The chemical problem at this site is to cover a greasy patch with charged borders. The target, a bacterial DUF2922 domain-containing protein, presents a helical face where small and branched hydrophobic side chains sit next to lysines and an aspartate, with a glycine-rich loop and a strand edge nearby. The binder is a 125-residue nanobody, and both chains are numbered sequentially, without an antibody numbering scheme. All structures and outcomes here are computed predictions, not measurements.

Target sequence: MEKTLELIFTKSDGAKKTLSIADPREGLTLADAKTAADKIIAANVLTSGGLELTEFTEARIKTVTIDVLA

Starting nanobody: QVQLVESGGGSVQAGGSLRLSCVASGDTSSISVMGWFRQAPGKEREGVAALITSDGTTYYADSVKGRFTVSLDNAKNTVYLQMNSLKPEDTALYYCAAIAVPFAGSTGLRIDPYWGQGTQVTVSA

Predicted structure:
Amino acid sequence: MEKTLELIFTKSDGAKKTLSIADPREGLTLADAKTAADKIIAANVLTSGGLELTEFTEARIKTVTIDVLA
Amino acid sequence: QVQLVESGGGSVQAGGSLRLSCVASGDTSSISVMGWFRQAPGKEREGVAALITSDGTTYYADSVKGRFTVSLDNAKNTVYLQMNSLKPEDTALYYCAAIAVPFAGSTGLRIDPYWGQGTQVTVSA
């Protein structure tokens, strides 16, 4: 199983911004995802010249399972 | 709503120090990030420092690393910016910012920025 944590934001122009983190730990909660989002928001303060993010829309785990037929 | 009041600005000579303060009041329970911005005449506003309120993690612009320190006194809802080894190019209007991430209903988390009115810092050569 391959798992990816996806953090989805909305920007001030209405566009979506998705950040993906590979191999998230087991048992990750919404509170953990918000902690990661806070780091992204804080870093965005310094890189965008302003506060471009307007919403943290969703945190989700995307799971890909490959069943090999044998 | 969150209100922010900055203080501590002033005039100093190059090499001097200043400490800015920003007191947050109102509904501060959802504030996740506090930070400082500055804007010099004729320039775009730039982020200077940011602090995550939950764990104290700090971020700095390259131009101020090693000279400026951001800190938080949670008991007073006050963020500070200690500015050392000041240079004339640090002259700007400094703004406190607070970013609230309150729960927006049953889905999503809003990102609500709040701004102070700014405090002037002037550094003479």
């Amino acid at each position: 199983m391959e798992k990816t944590l996806e953090l989805i934001f909305t920007k001030s122009d209405g566009a979506k911004k998705t950040l993906s983190i590979a191999d998230p730990r087991e048992g990750l909660t919404l509170a953990d995802a918000k902690t990661a989002a806070d780091k992204i928001i804080a870093a965005n303060v310094l890189t965008s010249g302003g506060l471009e993010l307007t919403e943290f829309t969703e945190a989700r785990i995307k799971t890909v399972t490959i069943d090999v037929l044998a | 709503q969150v209100q922010l009041v900055e203080s501590g600005g002033g005039s100093v000579q190059a090499g001097g120090s200043l400490r800015l303060s920003c007191v947050a009041s109102g509904d501060t329970s959802s504030i996740s990030v506090m930070g400082w911005f500055r804007q010099a005449p004729g320039k775009e506003r730039e982020g200077v420092a940011a602090l995550i309120t939950s764990d104290g993690t700090t971020y700095y612009a390259d131009s101020v690393k090693g000279r400026f320190t951001v800190s938080l006194d949670n008991a007073k809802n006050t963020v500070y910016l200690q500015m050392n080894s000041l240079k004339p190019e640090d002259t700007a209007l400094y703004y406190c910012a607070a970013i609230a991430v309150p729960f927006a209903g049953s889905t999503g988390l809003r990102i609500d920025p709040y701004w102070g009115q700014g405090t002037q810092v002037t550094v003479s050569a």

## Trial 1: V33W

V33, in the binder's CDR1, rests against A42 on the target helix. Against the target, the V33W form is predicted to perform worse than the starting design. The model cannot place it reliably. An alanine lets a partner come close to the helix, so an indole probably needs more room than this spot offers.

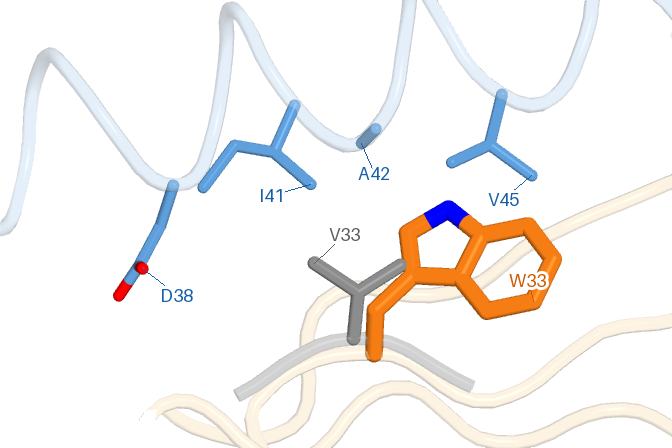
V33W near target D38, I41, A42 and V45, with the old side chain in gray, the new one in orange and target residues in blue. In every panel, a dashed line is a polar contact in that particular model; the text goes by what most predictions agree on, which may be fewer bonds.

## Trial 2: A50K

The binder's A50, in CDR2, also touches target A42. For the A50K variant, predicted binding deteriorates sharply, and no dependable pose emerges. Lysine likely brings both excess length and a charge into a close nonpolar contact.

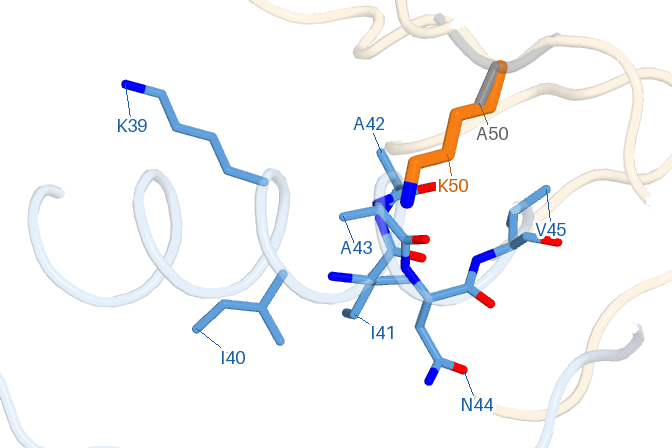
A50K laid onto the earlier design's pose, with target K39 through V45.

## Trial 3: S32H

S32, in CDR1, hydrogen-bonds to target K34. The S32H substitution is expected to impair binding, and it leaves the pose uncertain. Histidine can accept a hydrogen bond, but its rigid ring may not meet the lysine where the small hydroxyl does.

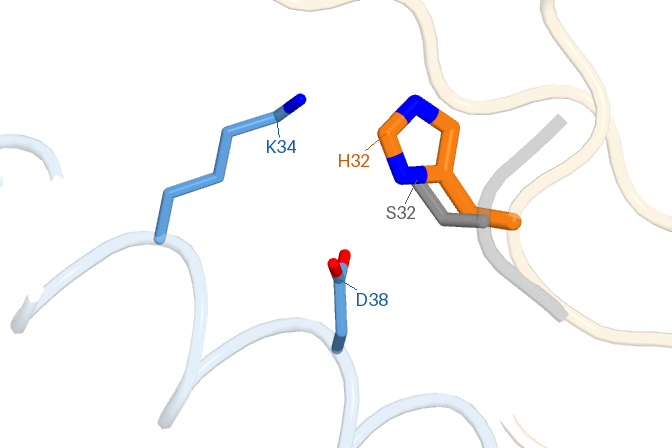
S32H with target K34 and D38.

## Trial 4: V101I

V101, in CDR3, lies against target K34. With V101I in place, modelled binding is weaker than for the starting design, and the complex is poorly defined. Isoleucine adds just one carbon, which suggests a closely fitted position.

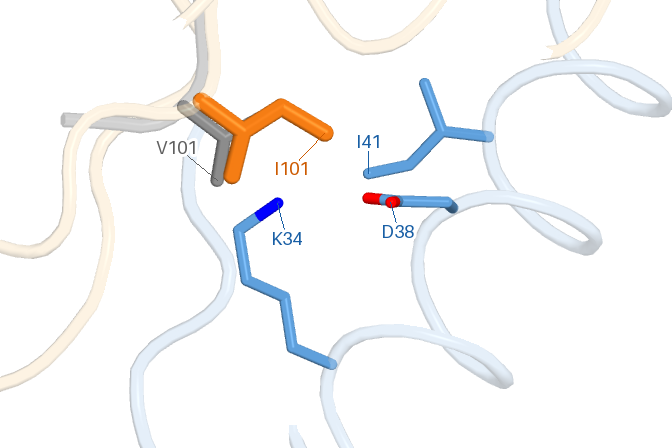
V101I with target K34, D38 and I41.

## Trial 5: A50S

Serine now replaces the binder's A50, the methyl group that meets target A42. Predicted binding goes down steeply with A50S, and the nanobody finds no settled position. Serine is nearly the size of alanine, so bulk cannot be the whole story here. Taken with A50K, the result suggests that polar groups are costly to bury at this spot.

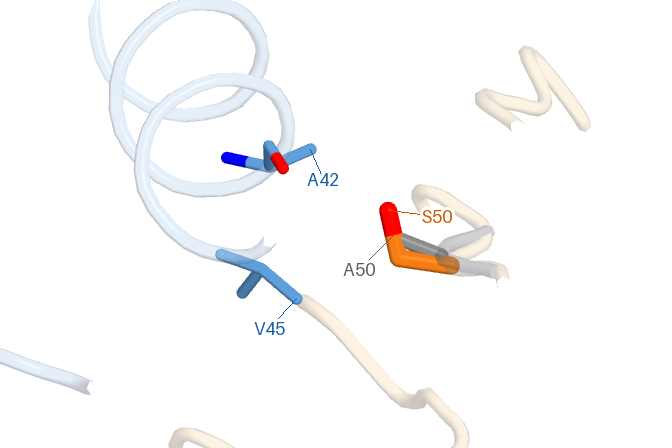
A50S overlaid on the earlier design's pose, with target A42 and V45.

## Trial 6: I52D

I52, in CDR2, spans target D38, K39 and A42. The I52D form is predicted to perform far worse than the starting design, with no trustworthy pose. Aspartate could in principle pair with K39, but it removes a hydrophobic surface and probably puts negative charge near D38.

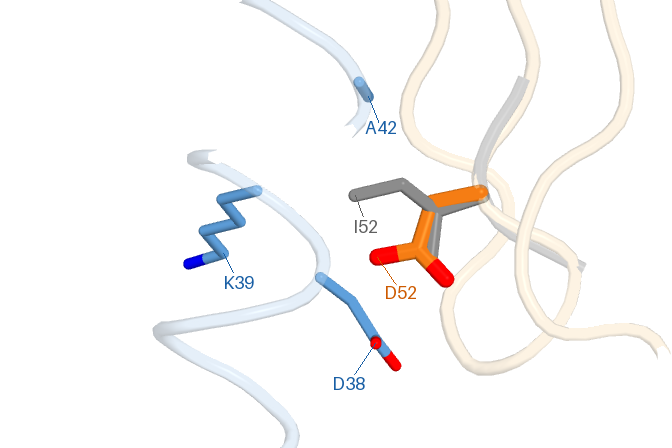
I52D superimposed on the earlier design's pose, with target D38, K39 and A42.

## Trial 7: V101I+F103P+G108R

All three positions are in CDR3. V101 touches target K34, F103 has no steady contact, and G108 only grazes target E55, F56 and T57. For this variant, binding probably deteriorates, and its placement is unresolved. V101I is unfavorable alone and may account for the loss, so we learn little about its companions.

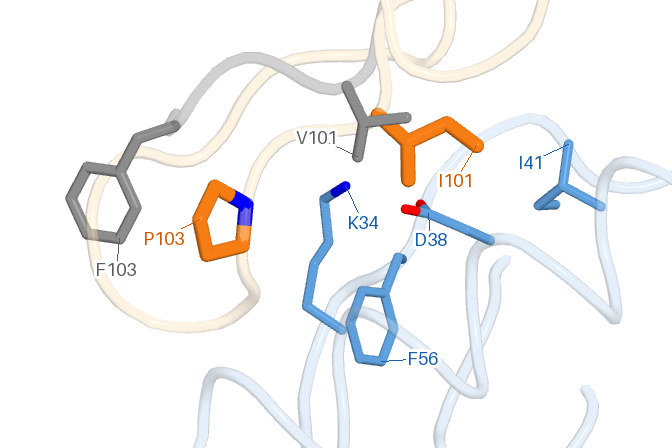
V101I and F103P with target K34, D38, I41 and F56.

## Trial 8: S32D+I99F+F103P

S32 hydrogen-bonds to target K34, I99 in CDR3 leans on target I41 and L51, and F103 has no lasting partner. The combination is expected to improve binding, and it becomes the best design so far.

D32 forms a salt bridge with K34, although it also lies against the like-charged D38. F99 covers target I41, V45 and G50, while P103 only brushes K34 and F56. CDR3 also changes its grip: the V101 backbone hydrogen-bonds to K34, A104 meets target F56 and E58, and L109 gives up its contacts with K34 and F56, including a backbone hydrogen bond. Charge pairing, broader hydrophobic cover and a stiffer loop are all plausible contributors, but this trial cannot separate them.

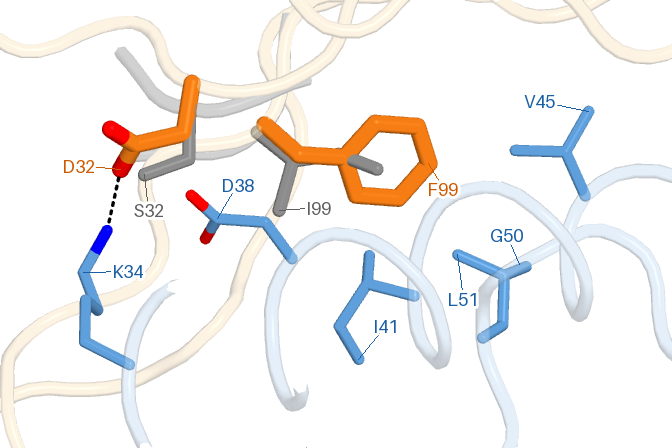
I99F and S32D with target K34, D38, I41, V45, G50 and L51.

## Trial 9: D32E+F99N+S106T

D32 pairs with target K34, F99 covers target I41, V45 and G50, and S106 in CDR3 skims target E55. With these substitutions in place, modelled binding is much weaker than for the best design so far, and no clear pose remains. Putting a small amide over hydrophobic residues is one likely cost, and the longer glutamate may be another.

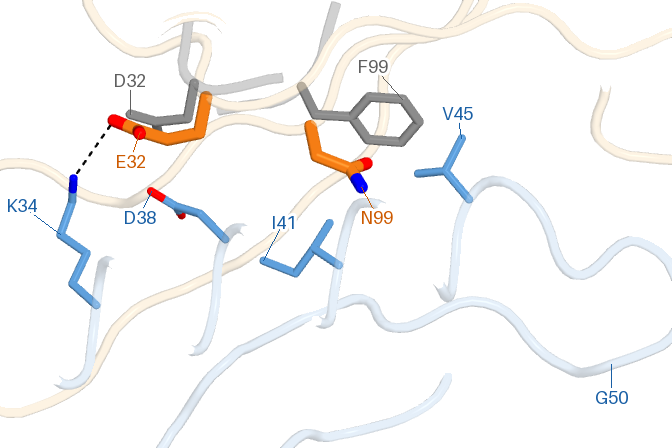
D32E and F99N with target K34, D38, I41, V45 and G50.

## Trial 10: V33D+F99T+V101Y

V33 touches target A42, F99 lies on the hydrophobic patch, and V101 contacts target K34 and I41. Predicted binding drops sharply, and the model cannot settle on an arrangement. Each change has a possible cost: a charge against A42, less cover on the patch, and a large ring where even isoleucine is unfavorable.

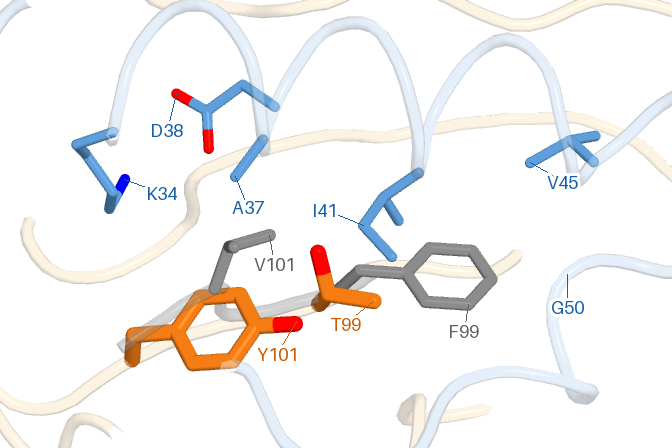
F99T and V101Y laid onto the earlier design's pose, with target K34, A37, D38, I41, V45 and G50.

## Trial 11: D32R+R110S+I111Y

D32 pairs with target K34, and R110 in CDR3 rests on target T54. The binder's I111 contacts target F9, I41, T54 and E55, with a backbone hydrogen bond to T54. This form is predicted to perform far worse than the best design so far and has no reliable pose. Arginine may repel K34 and tyrosine may crowd the strand edge, though neither is tested alone.

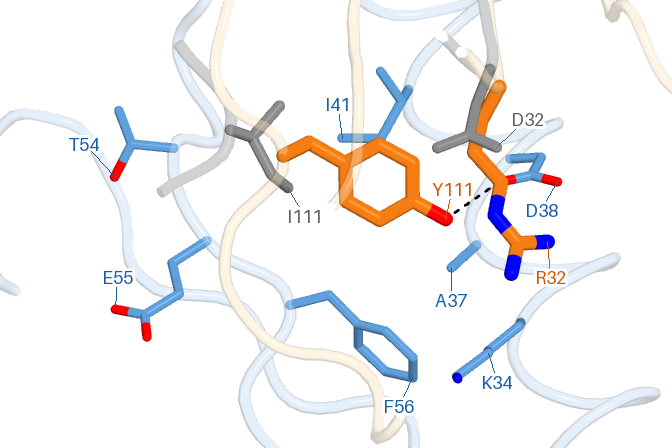
I111Y and D32R with target K34, A37, D38, I41, T54, E55 and F56.

## Trial 12: A50F+Y59L+A104W

In CDR2, A50 touches target A42 and V45, and Y59 touches target A42, A43 and L46. In CDR3, A104 meets target F56 and E58. For this variant, predicted binding deteriorates greatly, and the docking is uncertain. Two methyl groups become large rings, so crowding is a reasonable guess, but losing the tyrosine could matter too.

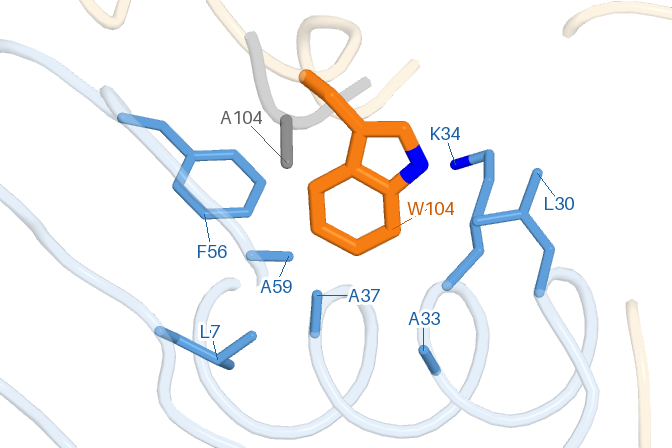
A104W with target L7, L30, A33, K34, A37, F56 and A59.

## Trial 13: P113D

P113, near the end of CDR3, rests against target L51. The P113D substitution is expected to improve binding greatly, and it is carried forward in the best design so far.

D113 still touches L51 and gains no charged partner, so its own contacts do not explain the result. Elsewhere, the binder's framework residue R45 hydrogen-bonds to the backbone of target G49, its G47 forms a backbone hydrogen bond with target L46, and its I111 reaches L51. Meanwhile, A50 leaves target A42 and V45, and Y59 leaves A43. Removing proline's backbone constraint may let the framework settle against the target loop.

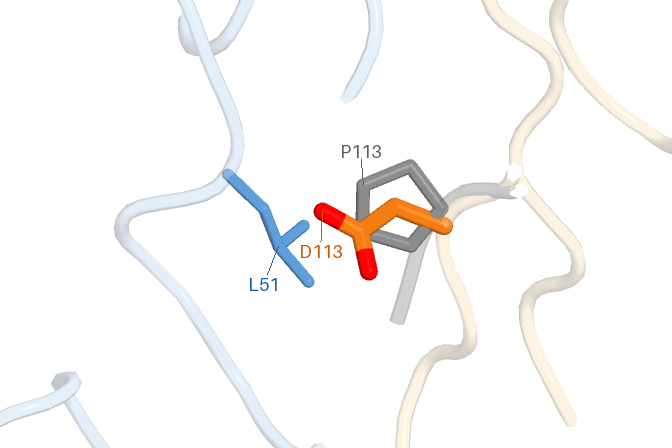
P113D with target L51.

## Trial 14: D32E+F99N+A104F

D32 pairs with target K34, F99 now lies on target V45 and L51, and A104 meets target F56 and E58. With this set in place, modelled binding is much weaker than for the best design so far, and no convincing complex forms. Trial 9 shares D32E+F99N, which casts suspicion on that pair and leaves the effect of A104F unknown.

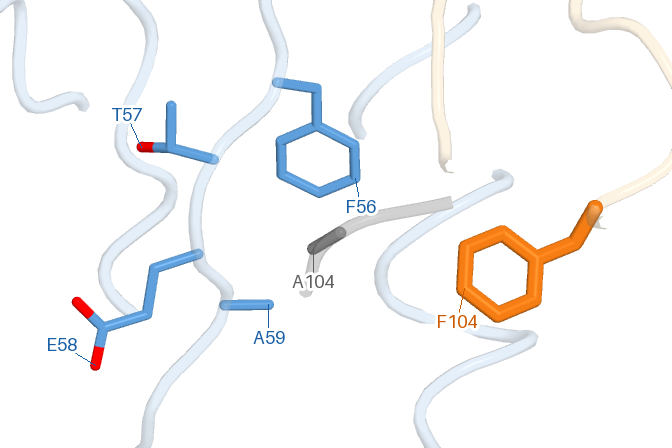
A104F overlaid on the earlier design's pose, with target F56, T57, E58 and A59.

## Trial 15: I52V+F99Y+S106N

I52 spans target D38, K39 and A42, F99 covers target V45 and L51, and S106 has no steady contact. Predicted binding stays about level, so these substitutions are not kept.

V52 retains D38 and K39 but loses A42, Y99 keeps the phenylalanine's partners, and N106 grazes target E55. The binder's V33 gains contact with D38, its A50 returns to A42, and its D55 forms a salt bridge with K39. In exchange, the G47 hydrogen bond to target L46 disappears, as does the contact between binder W115 and target G50. Keeping a branched hydrophobe at 52 and a ring at 99 probably preserves the fit, with gains and losses roughly cancelling.

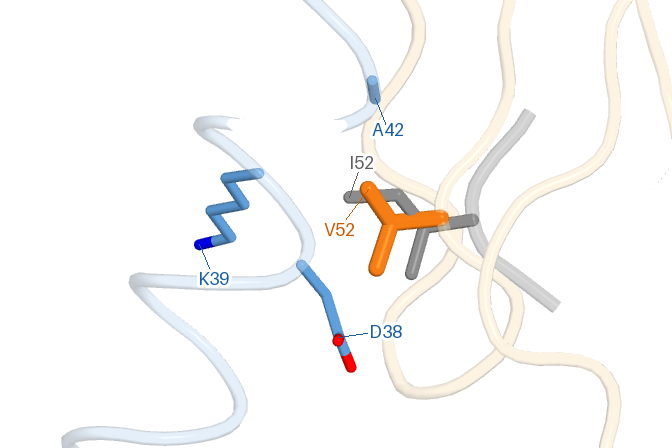
I52V with target D38, K39 and A42.

## Trial 16: F99I+V101W+P102Q

F99 covers target V45 and L51, V101 contacts target K34 and I41, and P102 lightly touches target K34 and F56. This form is predicted to perform far worse than the best design so far, and its pose is undetermined. Tryptophan fits the pattern of larger residues faring poorly at 101, but removing the aromatic ring at 99 or the proline could also contribute.

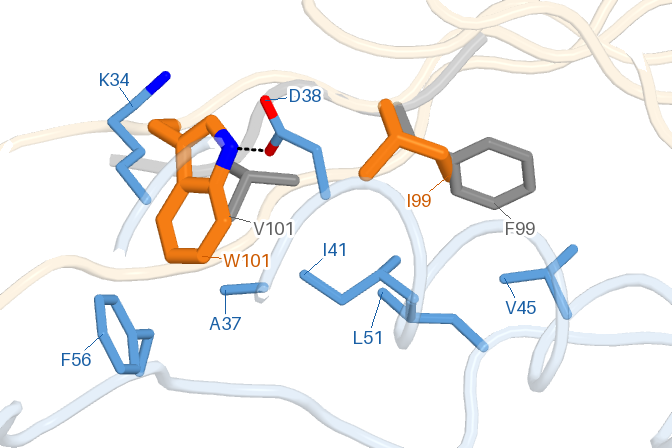
V101W and F99I with target K34, A37, D38, I41, V45, L51 and F56.

## Trial 17: P102D

P102, in CDR3, makes only glancing contact with target K34 and F56. For the P102D variant, predicted binding deteriorates sharply, and no stable placement emerges. Such light contacts do not explain so large a loss. The proline may shape the loop that positions V101 and A104, a role that an acid near K34 would not replace.

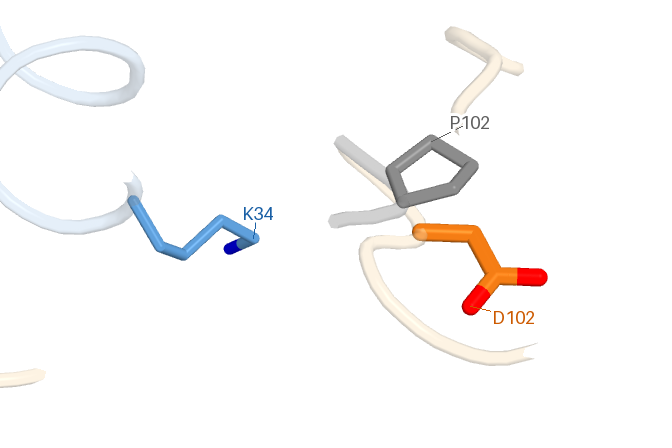
P102D superimposed on the earlier design's pose, with target K34.

## What the target asks of a binder

The best design overall comes from trial 13 and carries S32D+I99F+F103P+P113D. It is predicted to bind far better than the starting nanobody, with a confidently modelled interface.

Final nanobody: QVQLVESGGGSVQAGGSLRLSCVASGDTSSIDVMGWFRQAPGKEREGVAALITSDGTTYYADSVKGRFTVSLDNAKNTVYLQMNSLKPEDTALYYCAAFAVPPAGSTGLRIDDYWGQGTQVTVSA

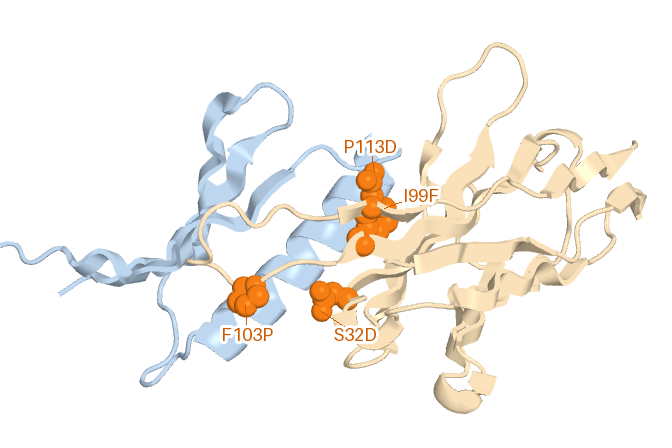
The final complex, with the target in pale blue, the binder in pale orange and side chains that differ from the start as orange spheres.

On the target helix, the predictions favor a short acid at binder position 32 facing K34, valine at 33 against A42, and valine at 101 against K34 and I41. They also favor a branched hydrophobe at 52, alanine at 50, and an aromatic ring at 99 over V45 and L51. The support for the acid and the ring comes only from combined substitutions.

Along the target strand, the favored design keeps a small A104 against F56 and E58, with backbone hydrogen bonds from G105 to target T57 and from I111 to target T54. Around the target's L46 to L51 stretch, it uses framework residues F37, R45, G47 and W115, with aspartate preferred to proline at 113.

The predictions argue against added bulk at 33 and 101, polar side chains at 50, an acid at 52, and probably small polar residues at 99. They also favor keeping P102: prolines in this loop need to be judged individually, since replacing one helps and replacing another hurts.